Q: The target is a calcineurin-like phosphoesterase domain-containing protein from Thermococci: MVYVAVLANINGNLPALAKALEKIEALKEEGYEIEKYYVLGNIVGLFPYPKEVLDALDDLIRNNTVKVIRGEFDQVIAESDPHAEGPDYIDKVEYPDYIKKALKYTWEALGHEGREFIRDLPIYLVDKIGKNDIFGVYGSPLNPFGGVVLPDQPTSYYEAIMRPVKDYEILFVASPKYPVNAMTRYGRVICPGSIGYPPGKNHKATFALVDVDTLHTKFIEVDYDDEKKLIEEKIKKEGLPEELIKILYHGKV
The starting design is a 63-residue minibinder: MMRRLSREEIEEVIRRYGDDSKVALFLWVIRYDGDKEDGQETMRRLYRNMTEEERRELEELLR

Backbone model:
């Protein structure tokens, strides 16, 4: 059984990412083979471990075949002037105040090298799984950062989303934040769910495994509740907004 | 050297050509990733998949 692992919406949540990667290693010991990893954004931009997430990704890249694309919050970081003295440009972005504060923290914590890493990530994933052509984007094909693909929609909705990329067998998206596996006449629209920002009452880190021969997709949930107290303490220690704690425990503000 | 359209110009292309525009995908890649190896590979793959009409439209926009 050979798979591609697909992760999205890490959002600077290292403890959640670590549990997901630990689960992948346990699955490998059970006989799963992971041919490559796709990591859709956001890589950073909410939770207070942005540098540590990049270090974990760098380690993953050094030991595996990995493709990473940037998401909406990653793009805010990528727009940093390399000579900027600080993150004040973020004040002009139209987000809630708690998001701006989290992005400014992320900007500072990444440093020049971390911001450069984010800037170098592509906006689209283009690859193959077996003989199947693959396209990926954070938001939607025609609106790569601001596009929002909704979960639980009719087939015609996903057909419209996939039309500009109908030459591909799979469209991967991160913007739903929930697992999506929608079959259309053009191919599959897949969202792997969220590692660091799982919405709703589930609160479990979620990623996908895609079978390289059949494209059958499994969603894997990983509990990281034991780590949430530590994350909460980090948020408080860094003076970050309490909205992040609400998201951590409830998946929403 | 390919012309880099603004976000607003790309949005106008999308309004004109609709929700199946491969031209717009190419223009987004130029804007964000045009100088990167991954971006250039993506542009080559997108161009190969275009119709002749799409290629002409793209070439006109990039002049």
């Amino acid at each position: 059984m050979v798979y591609v692992a697909v992760l999205a919406n890490i959002n600077g949540n290292l403890p959640a990412l670590a549990k997901a990667l630990e689960k992948i290693e346990a699955l490998k010991e059970e006989g799963y083979e992971i041919e490559k990893y796709y990591v859709l954004g956001n890589i950073v931009g909410l939770f207070p471990y942005p540098k540590e997430v990049l270090d974990a990704l760098d380690d993953l890249i050094r030991n595996n075949t990995v493709k990473v694309i940037r998401g909406e919050f990653d793009q805010v970081i990528a727009e940093s002037d390399p000579h900027a003295e600080g993150p004040d440009y973020i004040d002009k972005v139209e987000y809630p105040d708690y998001i701006k504060k989290a992005l400014k923290y992320t900007w500072e914590a990444l440093g020049h090298e971390g911001r450069e890493f984010i800037r170098d990530l592509p906006i689209y994933l283009v690859d193959k799984i077996g003989k199947n052509d693959i396209f990926g984007v954070y938001g939607s094909p025609l609106n790569p950062f601001g596009g929002v693909v909704l979960p639980d929609q009719p087939t015609s909705y996903y057909e419209a989303i996939m039309r500009p990329v109908k030459d591909y067998e799979i469209l991967f998206v991160a913007s739903p934040k929930y697992p999506v596996n929608a079959m259309t006449r053009y191919g599959r629209v897949i969202c792997p769910g969220s590692i660091g920002y799982p919405p709703g009452k589930n609160h479990k880190a979620t990623f996908a495994l895609v079978d390289v021969d059949t494209l059958h997709t499994k969603f894997i949930e990983v509990d990281y509740d034991d780590e949430k107290k530590l994350i909460e303490e980090k948020i408080k220690k860094e003076g970050l907004p309490e909205e992040l704690i609400k998201i951590l425990y409830h998946g929403k503000v | 050297m390919m012309r880099r359209l603004s976000r607003e110009e790309i949005e106008e292309v999308i309004r004109r050509y609709g929700d199946d525009s491969k031209v717009a995908l190419f223009l987004w890649v130029i804007r964000y990733d045009g100088d990167k190896e991954d971006g250039q590979e993506t542009m080559r793959r997108l161009y190969r998949n275009m119709t002749e009409e799409e290629r002409r439209e793209l070439e006109e926009l990039l002049r």
How does it sit?

A: Every structure and outcome here comes from computation, not from measured affinity. The binder's second helix lays Leu25, Trp28 and Val29 against target Tyr124, with the first two also reaching Leu142. Binder Asp33 hydrogen-bonds to the target's Ile123 backbone, and the third helix rests on Val126. Binder Asp19, Lys22 and Asp33 form salt bridges with target Arg163, Asp167 and Arg70, respectively.

Q: Is Leu25 to Val expected to enhance or reduce affinity?

A: It is expected to reduce it. Valine keeps target Tyr124 and Pro141 but trades Leu142 for Phe135. The shorter side chain probably fills this hydrophobic patch less well. The starting design remains the incumbent, the best so far.

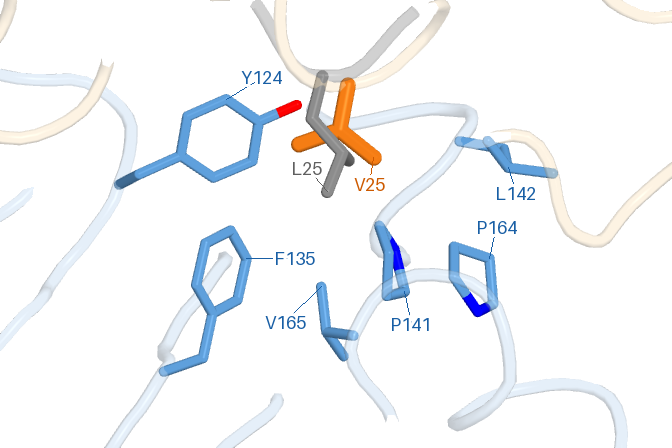
Leu25 to Val, old side chain gray and new orange, with target Tyr124, Phe135, Pro141 and Leu142 in blue. Dashes in these pictures mark polar contacts in a single prediction; the text counts only contacts that most of the models share.

Q: Does the Asn49 to Lys variant improve binding?

A: Yes, an improvement is predicted. Asparagine, on the third helix, only grazes target Asp167 and Tyr168. Lysine lies against both, hydrogen-bonds to the Asp167 backbone and forms a salt bridge with Asp133. A long, positive side chain seems to suit this acidic patch. This becomes the incumbent.

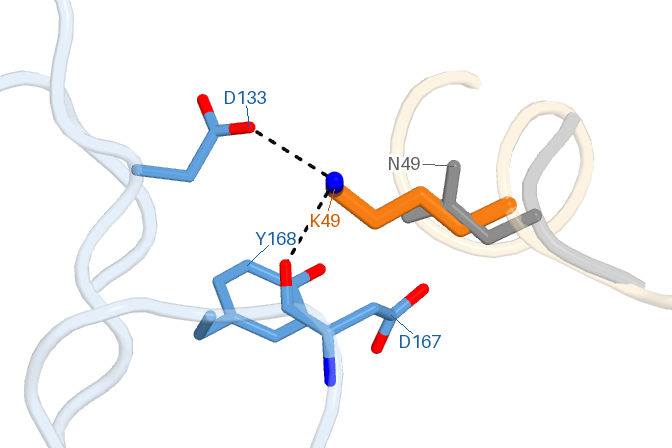
Asn49 to Lys, with target Asp133, Asp167 and Tyr168.

Q: Is the Asp19 to Glu variant a weaker or stronger partner?

A: Neither, by prediction. This loop residue loses its salt bridge with target Arg163 and merely brushes the surface, suggesting that the bridge contributes little. The incumbent stays.

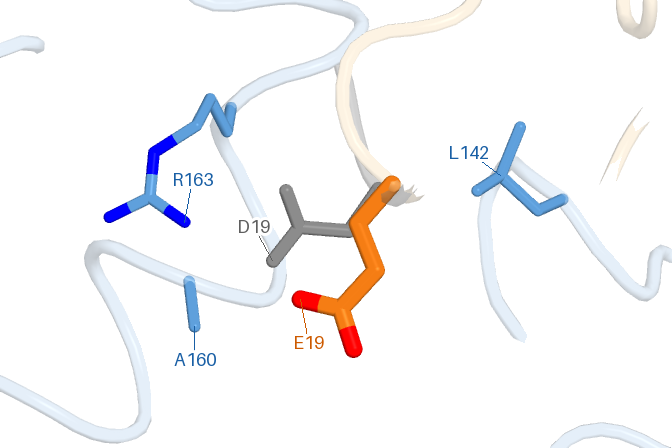
Asp19 to Glu, with target Leu142, Ala160 and Arg163.

Q: After Ile14 to Val, Lys22 to Arg, Leu25 to Phe and Asp38 to Ile, does the binder bind more or less avidly?

A: Much less avidly, the prediction says, so the incumbent holds. Val14 and Arg22 keep their predecessors' partners, and Phe25 adds target Val165. But the binder shifts, Ile38 largely leaves target Pro122, and Trp28 loses Tyr124. The bulkier ring may displace the helix, though no substitution is isolated.

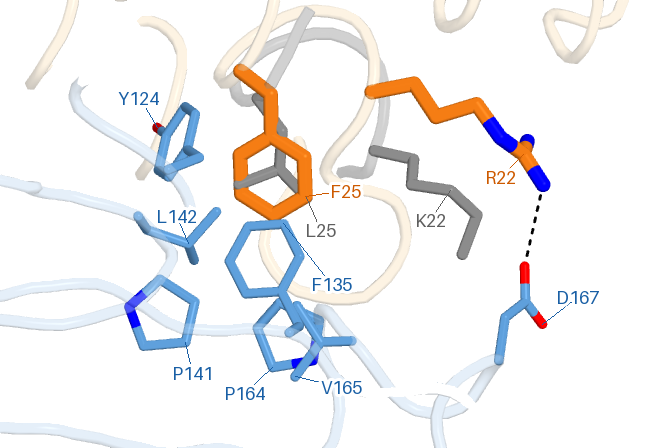
Leu25 to Phe and Lys22 to Arg, with target Tyr124, Phe135, Val165 and Asp167.

Q: How would you describe the impact of Arg4 to Lys, Leu5 to Pro, Thr42 to Ile and Glu57 to Ile?

A: Positive, as modelled. Only position 42 has steady target contact: threonine meets Val126, while isoleucine also reaches Tyr124 and Phe135. Greater hydrophobic coverage is a plausible reason, although the credit belongs to the group. Binder Asp19 and Lys22 lose their salt bridges, and Leu25 regains target Leu142. This is the new incumbent.

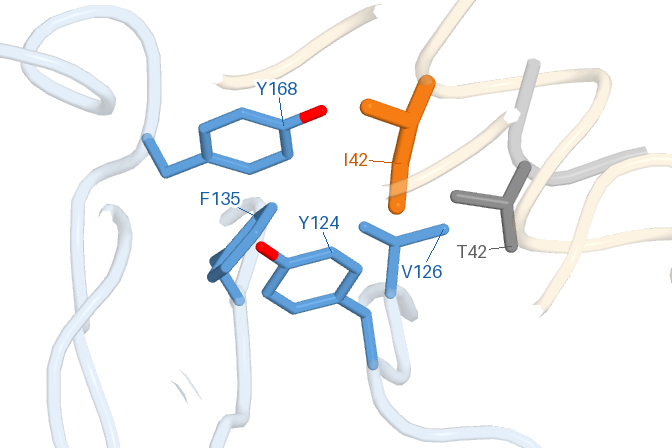
Thr42 to Ile, with target Tyr124, Val126 and Phe135.

Q: Are Ser21 to Gly, Asp33 to Asn, Asp38 to Glu and Arg45 to Gln expected to enhance or reduce affinity?

A: They are expected to reduce it. In the incumbent, binder Asp38 pairs with target Lys67, and Arg45 with Asp133. Both salt bridges disappear as the binder shifts, which may explain the decline. Asn33 exchanges a backbone hydrogen bond to target Tyr124 for one to Leu121, while Gly21 stays marginal. Nothing carries forward.

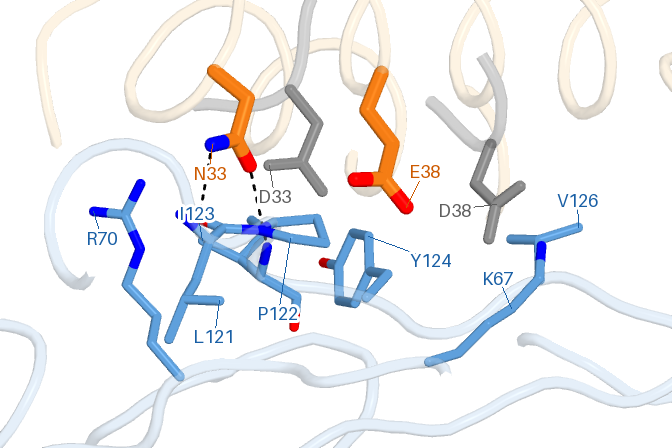
Asp33 to Asn and Asp38 to Glu, with target Lys67, Leu121, Ile123 and Tyr124.

Q: Do Asp20 to Glu, Ser21 to Gln, Leu25 to Trp and Glu41 to Asp improve binding?

A: No, a large regression is predicted, and the incumbent stands. The variant cannot be placed reliably, so its contacts are unknown. Tryptophan may be too large for leucine's place among target Tyr124, Phe135 and Leu142, but that is conjecture.

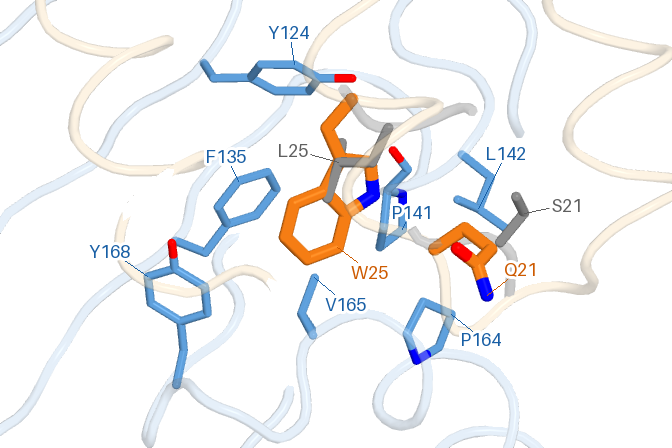
Leu25 to Trp and Ser21 to Gln, with target Tyr124, Phe135 and Leu142.

Q: Do Leu25 to Met, Glu41 to Val, Ile42 to Phe and Arg45 to Leu make a weaker or stronger partner?

A: Far weaker, the modelling suggests. Phe42 keeps isoleucine's partners, but Met25 leaves target Tyr124, Phe135 and Leu142 for Pro141 and Pro164. Val41 loses Val126, and uncharged Leu45 cannot pair with Asp133. Hydrophobic and charged contacts both seem to suffer. The incumbent remains.

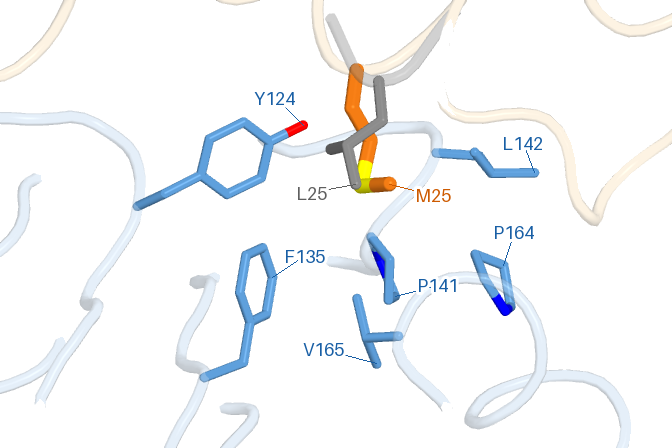
Leu25 to Met, with target Tyr124, Phe135, Pro141 and Pro164.

Q: After Leu25 to Asn, Lys36 to Asn, Asp38 to Glu and Lys49 to Arg, is binding more or less avid?

A: Far less avid, by prediction, with no dependable arrangement to inspect. A polar residue in leucine's hydrophobic site could contribute, as could disturbing the salt bridges of binder Asp38 and Lys49, the latter now with target Asp167. The variant is dropped.

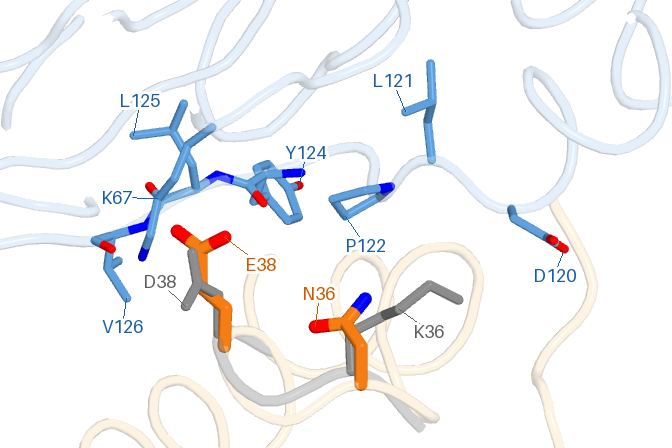
Asp38 to Glu and Lys36 to Asn, overlaid on the incumbent's pose, with target Lys67, Pro122 and Val126.

Q: What is the impact of Asp19 to Glu on the current incumbent?

A: Negligible, as computed. Either residue only skims target Leu142 and Pro164, so the extra length apparently finds nothing to grip. Aspartate stays.

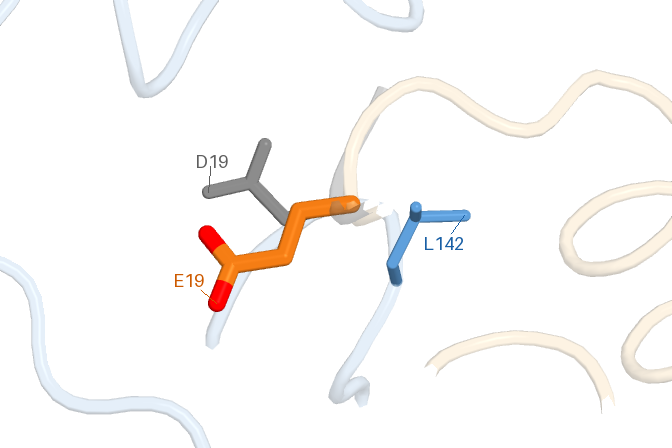
Asp19 to Glu, with target Leu142.

Q: Is Asp19 to Glu, together with Ile30 to Val, Gly34 to Gln and Glu37 to Pro, expected to enhance or reduce affinity?

A: It is expected to enhance it, and all four enter the incumbent. Glu19, neutral alone, remains peripheral, and the others have no lasting target contact before or after. Binder Tyr32 regains target Gln75, but the contacts do not really explain the gain. Proline near the start of the third helix might steady the binder's shape.

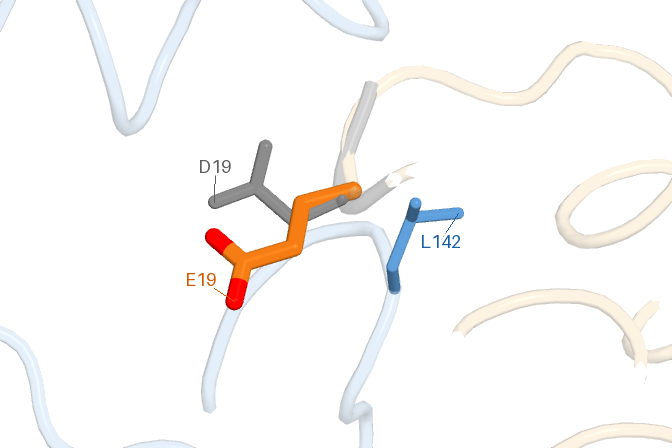
Asp19 to Glu, with target Leu142.

Q: Do Glu19 to Asp, Leu25 to Asn, Glu41 to Asp and Ile42 to Leu improve binding?

A: No, a regression is predicted. Asn25 hydrogen-bonds to target Tyr124 but gives up Phe135 and Leu142. Leu42 also loses Phe135, Asp41 leaves Val126, and Asp19 stays marginal as the binder shifts. New hydrogen bonding apparently cannot replace the hydrophobic contact. The incumbent holds.

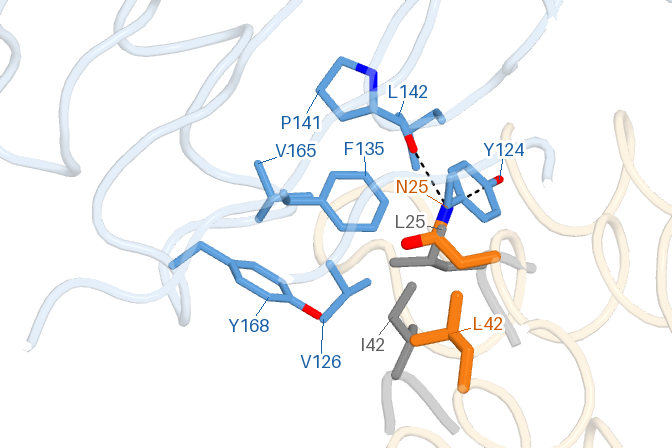
Leu25 to Asn and Ile42 to Leu, with target Tyr124, Val126, Phe135 and Leu142.

Q: Do Arg7 to Ile, Glu11 to Met, Leu27 to Ala and Lys36 to Tyr make a weaker or stronger partner?

A: Much weaker, as modelled, even though Tyr36 keeps target Pro122 and adds Asp120 and Leu121. Ile7 forfeits arginine's salt bridge with target Glu79. Positions 11 and 27 lie off the interface, though alanine at 27 might loosen the binder's own fold. None is kept.

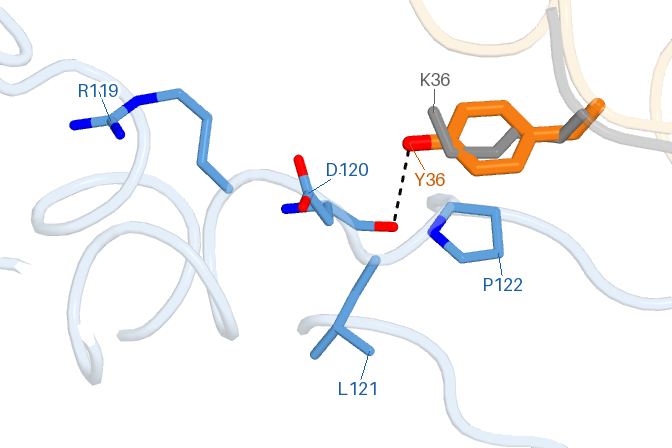
Lys36 to Tyr, with target Asp120, Leu121 and Pro122.

Q: After Arg7 to Gln, Leu25 to Val, Asp38 to Gln and Lys49 to Pro, is binding more or less avid?

A: Much less avid, the prediction indicates. Salt bridges to target Glu79, Lys67 and Asp167 all vanish, and Val25 loses Leu142. Proline may also disrupt the third helix. The blame cannot be divided, and the incumbent stays.

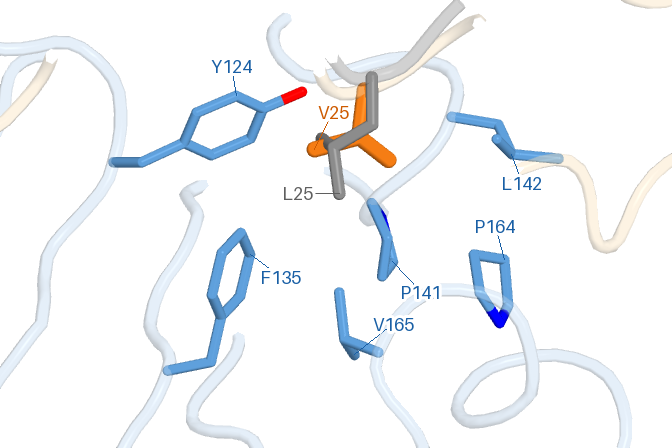
Leu25 to Val, with target Tyr124, Phe135, Pro141 and Leu142.

Q: How would you describe the impact of Trp28 to Tyr, Val29 to Lys, Lys36 to Met and Arg45 to Pro?

A: Strongly negative, as computed, with no trustworthy placement. The variant removes tryptophan's hydrogen bond to the target's Leu142 backbone, puts a charge where valine meets Tyr124, and replaces Asp133's partner with a helix breaker. Any of these could matter. The incumbent is retained.

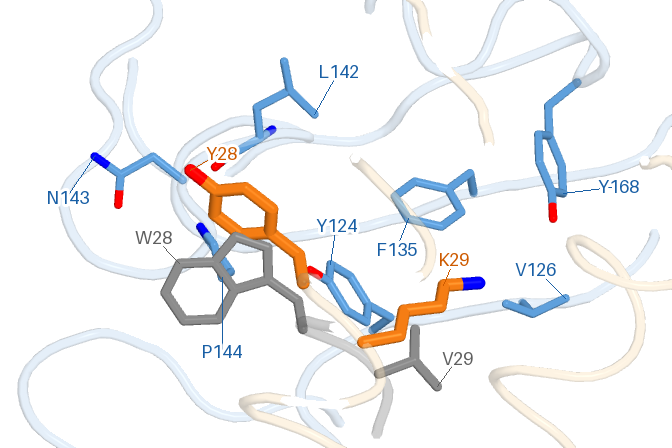
Trp28 to Tyr and Val29 to Lys, with target Tyr124, Leu142 and Pro144.

Q: Which design comes out best?

A: The one formed when Glu19, Val30, Gln34 and Pro37 join the earlier Lys4, Pro5, Ile42, Lys49 and Ile57. Its modelled interface is confident, and it is predicted to bind far better than the start: MMRKPSREEIEEVIRRYGEDSKVALFLWVVRYDQDKPDGQEIMRRLYRKMTEEERRILEELLR

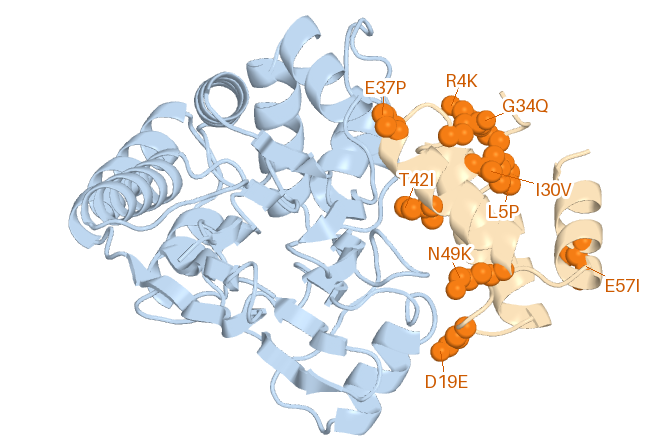
The final complex, target pale blue and binder pale orange, with side chains that differ from the start as orange spheres.

Q: What does this target want from a binder?

A: The predictions favor a hydrophobic center, with binder Leu25, Trp28, Val29 and Ile42 covering target Tyr124, Val126, Phe135 and Leu142. Alongside, binder Tyr32 meets target Phe145, and Asp33 hydrogen-bonds to the Ile123 and Tyr124 backbone. Around the edge they favor complementary charges: binder Arg45 and Lys49 by target Asp133 and Asp167, Asp38 by Lys67, and Arg7 by Glu79. Position 19 accepts either acid.

They disfavor replacing Leu25, whether with smaller, bulkier or polar residues, removing those edge charges, and putting proline at 45 or 49. Lysine at 49 and leucine over valine at 25 are supported by single substitutions; the other preferences are inferred from contacts and grouped changes.